Student: The target is an Htaa domain-containing protein from Arthrobacter sp. YN: MAAAGLVSGKPYSAFGVSSVWHPTAVGTPDTLKAAGQEVALSARGRTLLVTGFSTGSVTSGVATVHFTNGQSRTVTISLPNWRTGVSTDTAVVVAESAYHQRHTQAYIGGPSTVVRVDEPARIFATKIDIPPAFEVSSVTLPQGSALVNEGLNIMGIAVGNVPPGLR

The starting design is an 82-residue minibinder: GYSLFFEKEPETIEDLDEDVEAYPASFLFRKDDGTIAFGDLQITKDGKVAGQMEVIGEDDEEASQKIYDRFLDIAKENLKNN

How does it sit?

Tutor: Binder Gly51, Met53 and Val55 pair backbone to backbone with the target strand from Gln101 to Gln105, and a binder helix lies over that strand. Nearby, binder Phe38 meets target Phe53 and Trp82, while the binder's first and third strands reach target Thr31 and Lys33. All structures and outcomes here are computed, with no experiment behind them.

Student: Binder alanine 25, which grazes target Leu147, goes to leucine. Does binding drop?

Tutor: No, it is predicted to hold steady. The leucine finds no lasting contact, so its bulk seems to add nothing. The baseline, our best design so far, stays.

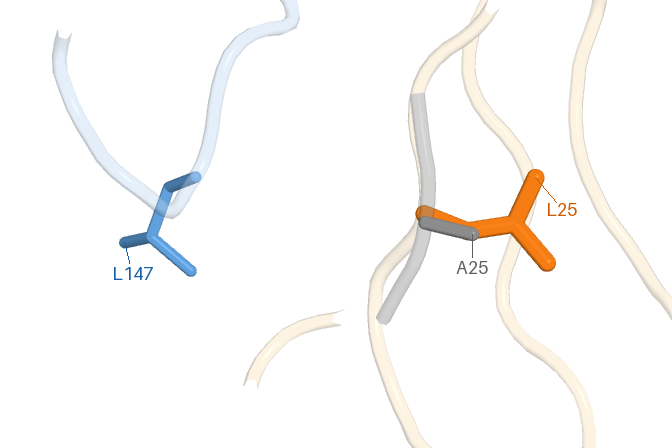
Binder alanine 25 to leucine near target Leu147, with the old side chain gray, the new one orange and the target's residues blue. Only one of the repeated predictions is pictured each time, with dashes for its possible hydrogen bonds; the description keeps to bonds found in a majority of the models.

Student: Take glutamate 11 to lysine with leucine 28 to arginine. Glu11 has no steady contact, while Leu28 rests against target Thr31, Lys33, Phe53 and Asn153. Good idea or bad?

Tutor: Good: predicted affinity rises, and both changes enter the baseline. Arg28 still lies along target Thr31 and Lys33 and now hydrogen-bonds to Asn153. A long chain with a polar tip may suit this mixed surface. Lys11 makes no steady contact, but the two effects cannot be separated.

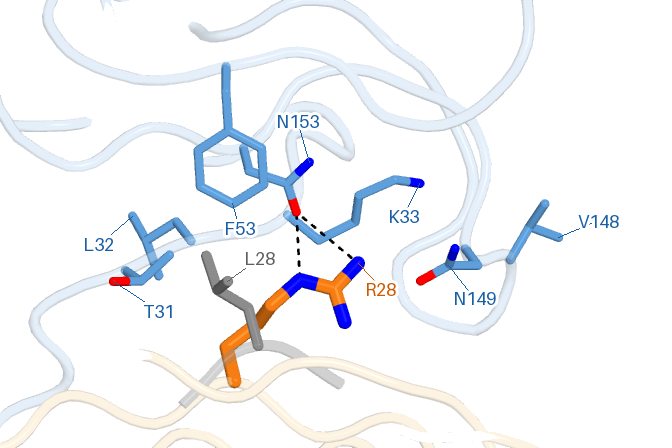
Binder leucine 28 to arginine among target Thr31, Lys33, Phe53 and Asn153.

Student: Binder Tyr68, in the helix, touches target His103 and Gln105 and hydrogen-bonds to the latter. Does tyrosine 68 to phenylalanine compromise binding?

Tutor: Yes, modelled binding weakens, so tyrosine stays. The new ring touches target His103 and Ser112, but has no hydroxyl to offer Gln105, which probably explains the loss.

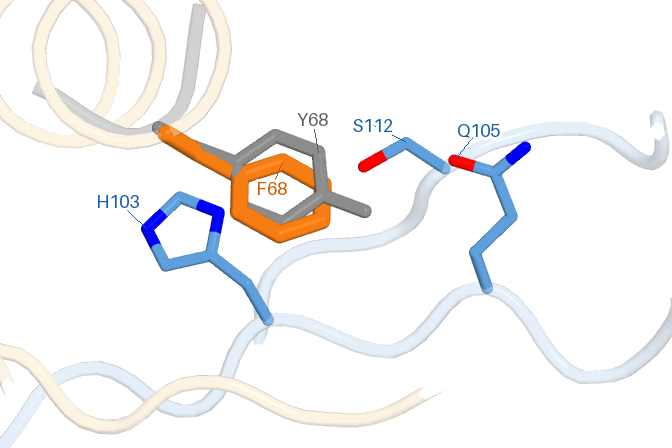
Binder tyrosine 68 to phenylalanine beside target His103, Gln105 and Ser112.

Student: Does glutamate 61 to alanine help or hurt? That helix residue leans on target Val114.

Tutor: Neither, by prediction, and the baseline stands. Alanine only brushes target Gln101 and Val114, suggesting that the glutamate contributes little.

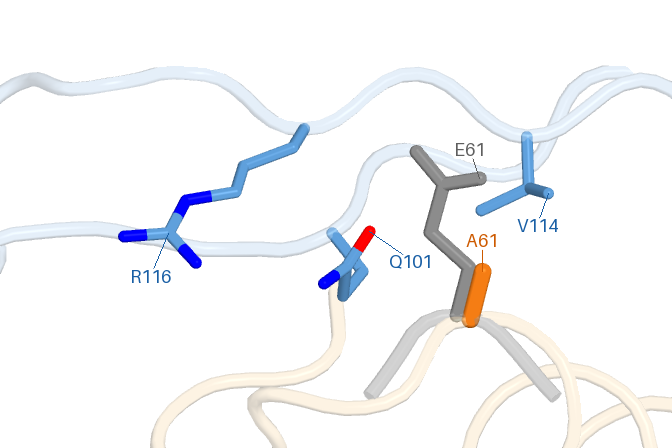
Binder glutamate 61 to alanine near target Gln101, Val114 and Arg116.

Student: Judge threonine 35 to valine with valine 49 to tryptophan. Thr35 has no steady contact, and Val49 pairs its backbone with target Gly109. Does binding drop?

Tutor: Yes, it is expected to drop, so neither is kept. Trp49 retains the pairing and adds contact and a backbone hydrogen bond with target Gln105, while Val35 stays clear of the target. Binder contacts with target Ala146 and Leu147 disappear, but the cost cannot be pinned on either change.

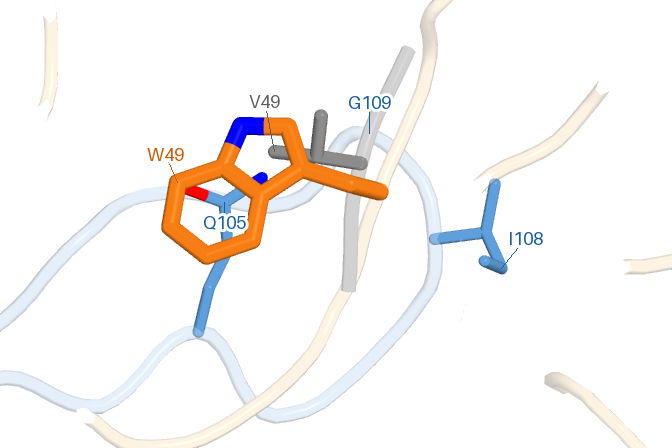
Binder valine 49 to tryptophan by target Gln105, Ile108 and Gly109.

Student: What about arginine 30 to glutamine with glycine 57 to tyrosine? Arg30 forms a salt bridge with target Asp30 and hydrogen bonds with Ser8 and the His22 backbone. Gly57 skims target Met1, Ser97 and Tyr99. Good idea or bad?

Tutor: Neither, really: computed binding is about level, and both are left out. Gln30 gives up those bonds for one to target Thr31. Tyr57 settles against target Ala3, Ala4, Glu96 and Ser97, bonding to the Glu96 backbone. Gains and losses may cancel.

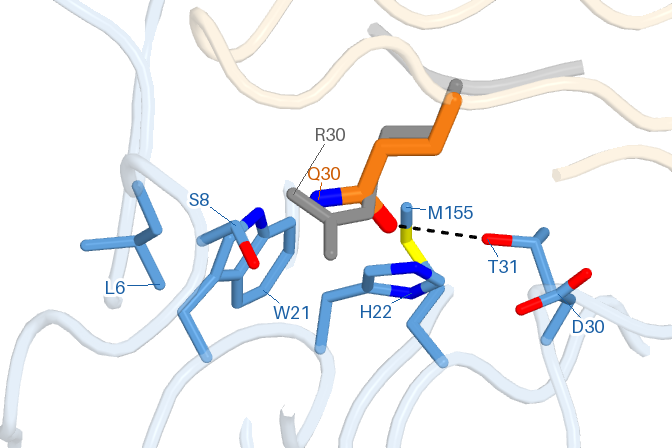
Binder arginine 30 to glutamine among target Ser8, His22, Asp30 and Thr31.

Student: Binder Ile13 has only a glancing contact with target Ile108. Does isoleucine 13 to leucine compromise binding?

Tutor: Yes, the prediction worsens, and isoleucine stays. Leucine actually meets target Ile108 more fully, so that contact does not explain it. Perhaps this binder strand prefers isoleucine, whose branch next to the backbone generally suits sheets.

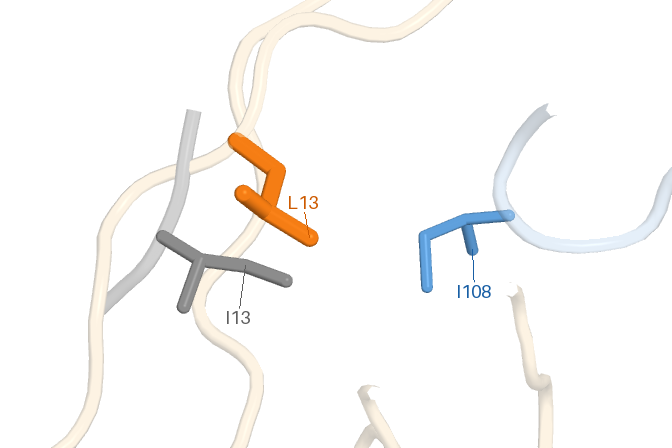
Binder isoleucine 13 to leucine beside target Ile108.

Student: Does aspartate 33 to serine with isoleucine 36 to threonine help or hurt? Asp33 brushes target Met1, Ala2 and Val7, and Ile36 nestles against target Ile123 and Met155.

Tutor: Neither: the modelled result matches the baseline, which stays. Ser33 just reaches target Val7, and Thr36 only grazes Leu6 and Met155. Filling this hydrophobic patch may matter less than it appears to.

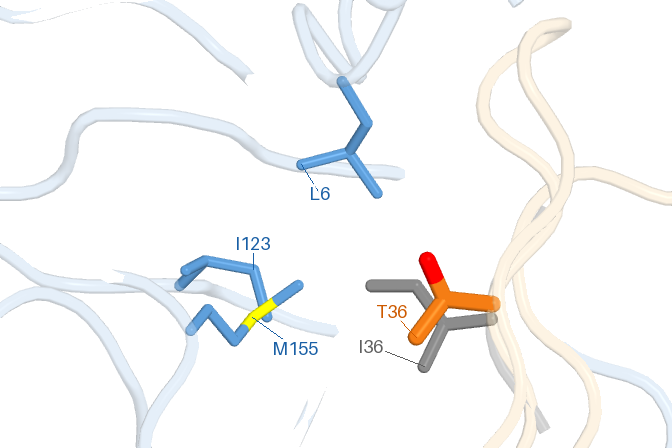
Binder isoleucine 36 to threonine near target Leu6, Ile123 and Met155.

Student: Judge valine 49 to tyrosine with tyrosine 68 to phenylalanine. Val49 pairs with target Gly109, and Tyr68 touches target His103 and bonds to Gln105. Does binding drop?

Tutor: No, predicted binding holds, though neither is adopted. Phe68 again loses the bond to target Gln105, but Tyr49 bonds to that residue through both backbone and side chain. Since Phe68 alone fares worse, Tyr49 appears to compensate. Tryptophan at 49 makes no such side-chain bond.

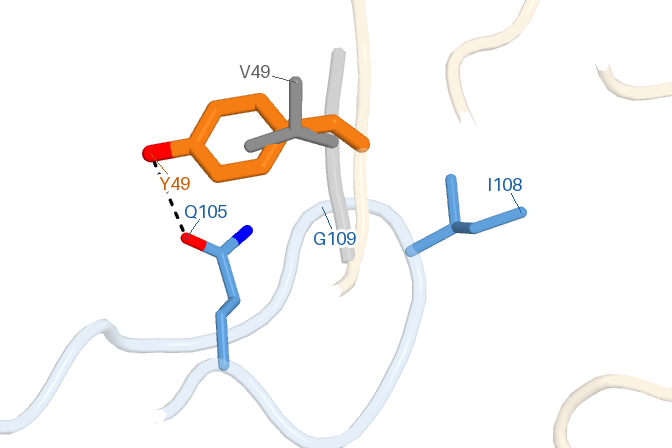
Binder valine 49 to tyrosine by target Gln105, Ile108 and Gly109.

Student: Binder Phe5, in the first strand, rests on target Ala146. Is phenylalanine 5 to asparagine a good idea or a bad one?

Tutor: Good: computed affinity rises, and Asn5 joins the baseline. Its amide hydrogen-bonds to the backbone of target Lys33. That lysine also gains a hydrogen bond from binder Ser26 and a salt bridge with binder Asp40. These polar links seem to outweigh lost contacts with target Ala146 and Leu147.

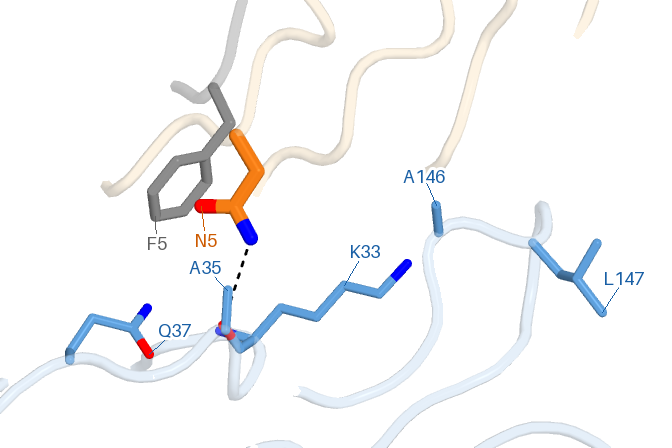
Binder phenylalanine 5 to asparagine near target Lys33, Ala146 and Leu147.

Student: Binder Pro24, in the third strand, makes no lasting target contact. Does proline 24 to leucine compromise binding?

Tutor: Yes, binding is predicted to weaken, so the baseline stands. Leucine reaches target Val148, but binder Asn5 and Ser26 lose their bonds to target Lys33. The new hydrophobic contact may not repay that rearrangement.

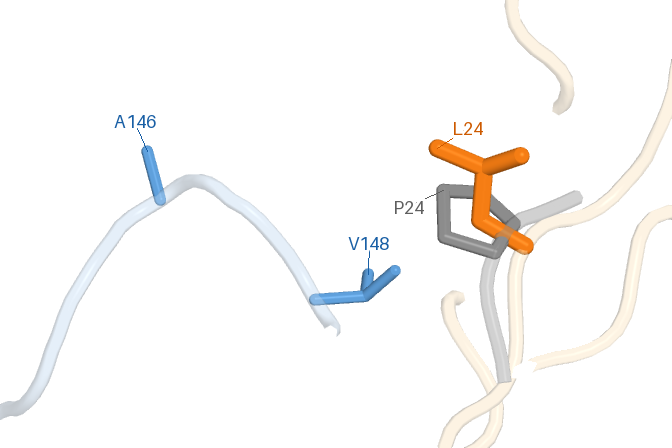
Binder proline 24 to leucine near target Ala146 and Val148.

Student: Does asparagine 5 to leucine with arginine 28 to tyrosine help or hurt? Asn5 bonds to the target Lys33 backbone. Arg28 touches target Thr31 and bonds to Asn153, with its positive charge close to that of Lys33.

Tutor: It hurts, in the model, and both are discarded. Leu5 only skims target Lys33, and Tyr28 retains just Thr31. Losing the hydrogen bonds plausibly costs more than relieving the repulsion gains, though each change's share is unknown.

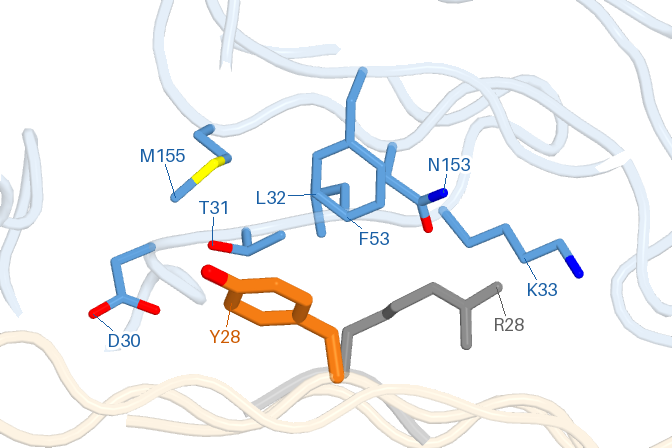
Binder arginine 28 to tyrosine among target Thr31, Lys33 and Asn153.

Student: Judge leucine 16 to methionine with isoleucine 36 to alanine. Leu16 lies against target Tyr107, and Ile36 against target Ile123 and Met155. Does binding drop?

Tutor: No, it is expected to stay about the same, and the baseline is unchanged. Met16 preserves the contact with target Tyr107, while Ala36 just brushes Leu6 and Met155. As with threonine, position 36 seems to tolerate shrinking.

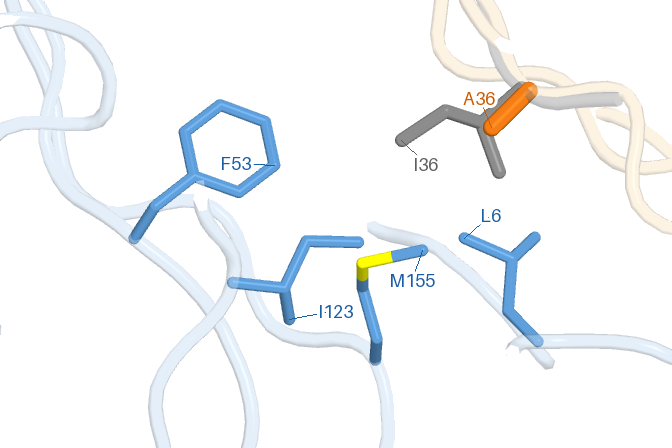
Binder isoleucine 36 to alanine near target Leu6, Phe53, Ile123 and Met155.

Student: Take proline 24 to leucine, threonine 44 to histidine and serine 64 to isoleucine together. Pro24 has no steady contact, Thr44 touches target Ile108, and Ser64 hydrogen-bonds to target Gln101 and His103. Good idea or bad?

Tutor: Good: predicted affinity rises, and all three enter the baseline. Leu24 grazes target Val148, His44 stays on Ile108, and Ile64 trades hydrogen bonds for a fit against Gln101, His103 and Val114. The bonds from binder Asn5 and Ser26 to target Lys33 vanish again. Since Leu24 alone hurts the prediction, the gain likely involves the other changes. The hydrophobic fit of Ile64 is a plausible source, but is not isolated.

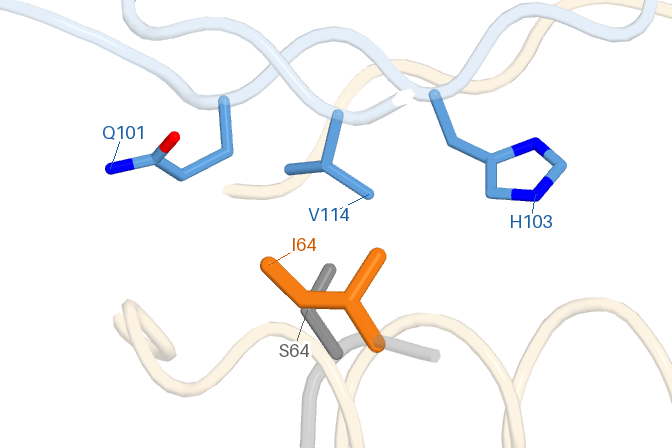
Binder serine 64 to isoleucine beside target Gln101, His103 and Val114.

Student: Binder Met53 pairs its backbone with target His103 and also lies against it. Does methionine 53 to phenylalanine compromise binding?

Tutor: Yes, predicted binding falls sharply, and methionine stays. Phenylalanine keeps both interactions, and binder Arg30 losing touch with target Met155 hardly explains so large a fall. A rigid ring may fit poorly where a flexible chain can adapt.

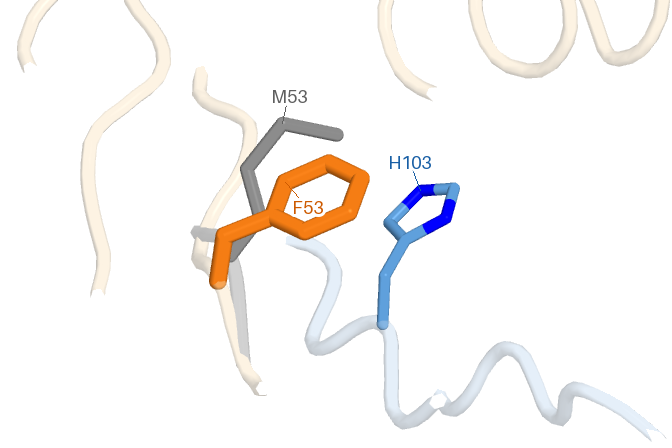
Binder methionine 53 to phenylalanine against target His103.

Student: Which design is best overall?

Tutor: The one carrying Asn5, Lys11, Leu24, Arg28, His44 and Ile64. Its predicted binding is far better than the starting design's, and its interface is modelled with confidence: GYSLNFEKEPKTIEDLDEDVEAYLASFRFRKDDGTIAFGDLQIHKDGKVAGQMEVIGEDDEEAIQKIYDRFLDIAKENLKNN

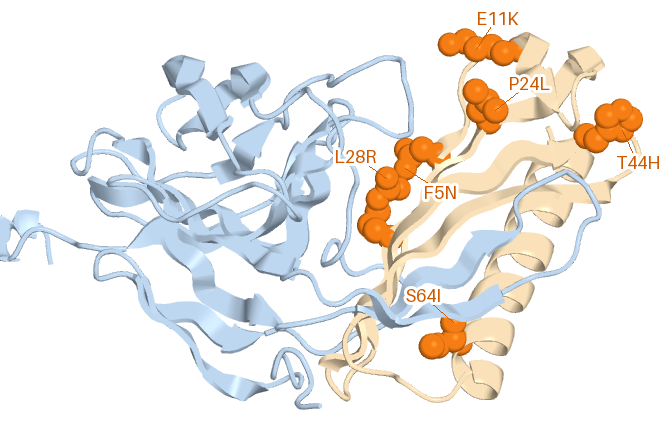
The whole final complex, with the target pale blue, the binder pale orange and side chains that differ from the start as orange spheres.

Student: What does this target want from a binder?

Tutor: The predictions favor a strand paired with target Gln101 to Gln105, with flexible methionine at binder 53 and a side-chain hydrogen bond to target Gln105, as binder Tyr68 supplies. They favor polar asparagine at binder 5 near target Lys33 and, with less certainty, arginine at 28 reaching target Asn153 and isoleucine at 64 against target Val114. Binder Phe38 against target Trp82, and binder Glu54 in a salt bridge with target Arg102, also carry the modelled interface, though neither is varied. Binder positions 25, 36 and 61 look tolerant.

The predictions disfavor phenylalanine at binder 53 above all, then leucine at 13, phenylalanine at 68 or leucine at 24 on their own, and the pairs Val35 with Trp49 and Leu5 with Tyr28. Extra hydrophobic contact alone does not reliably improve predicted binding here.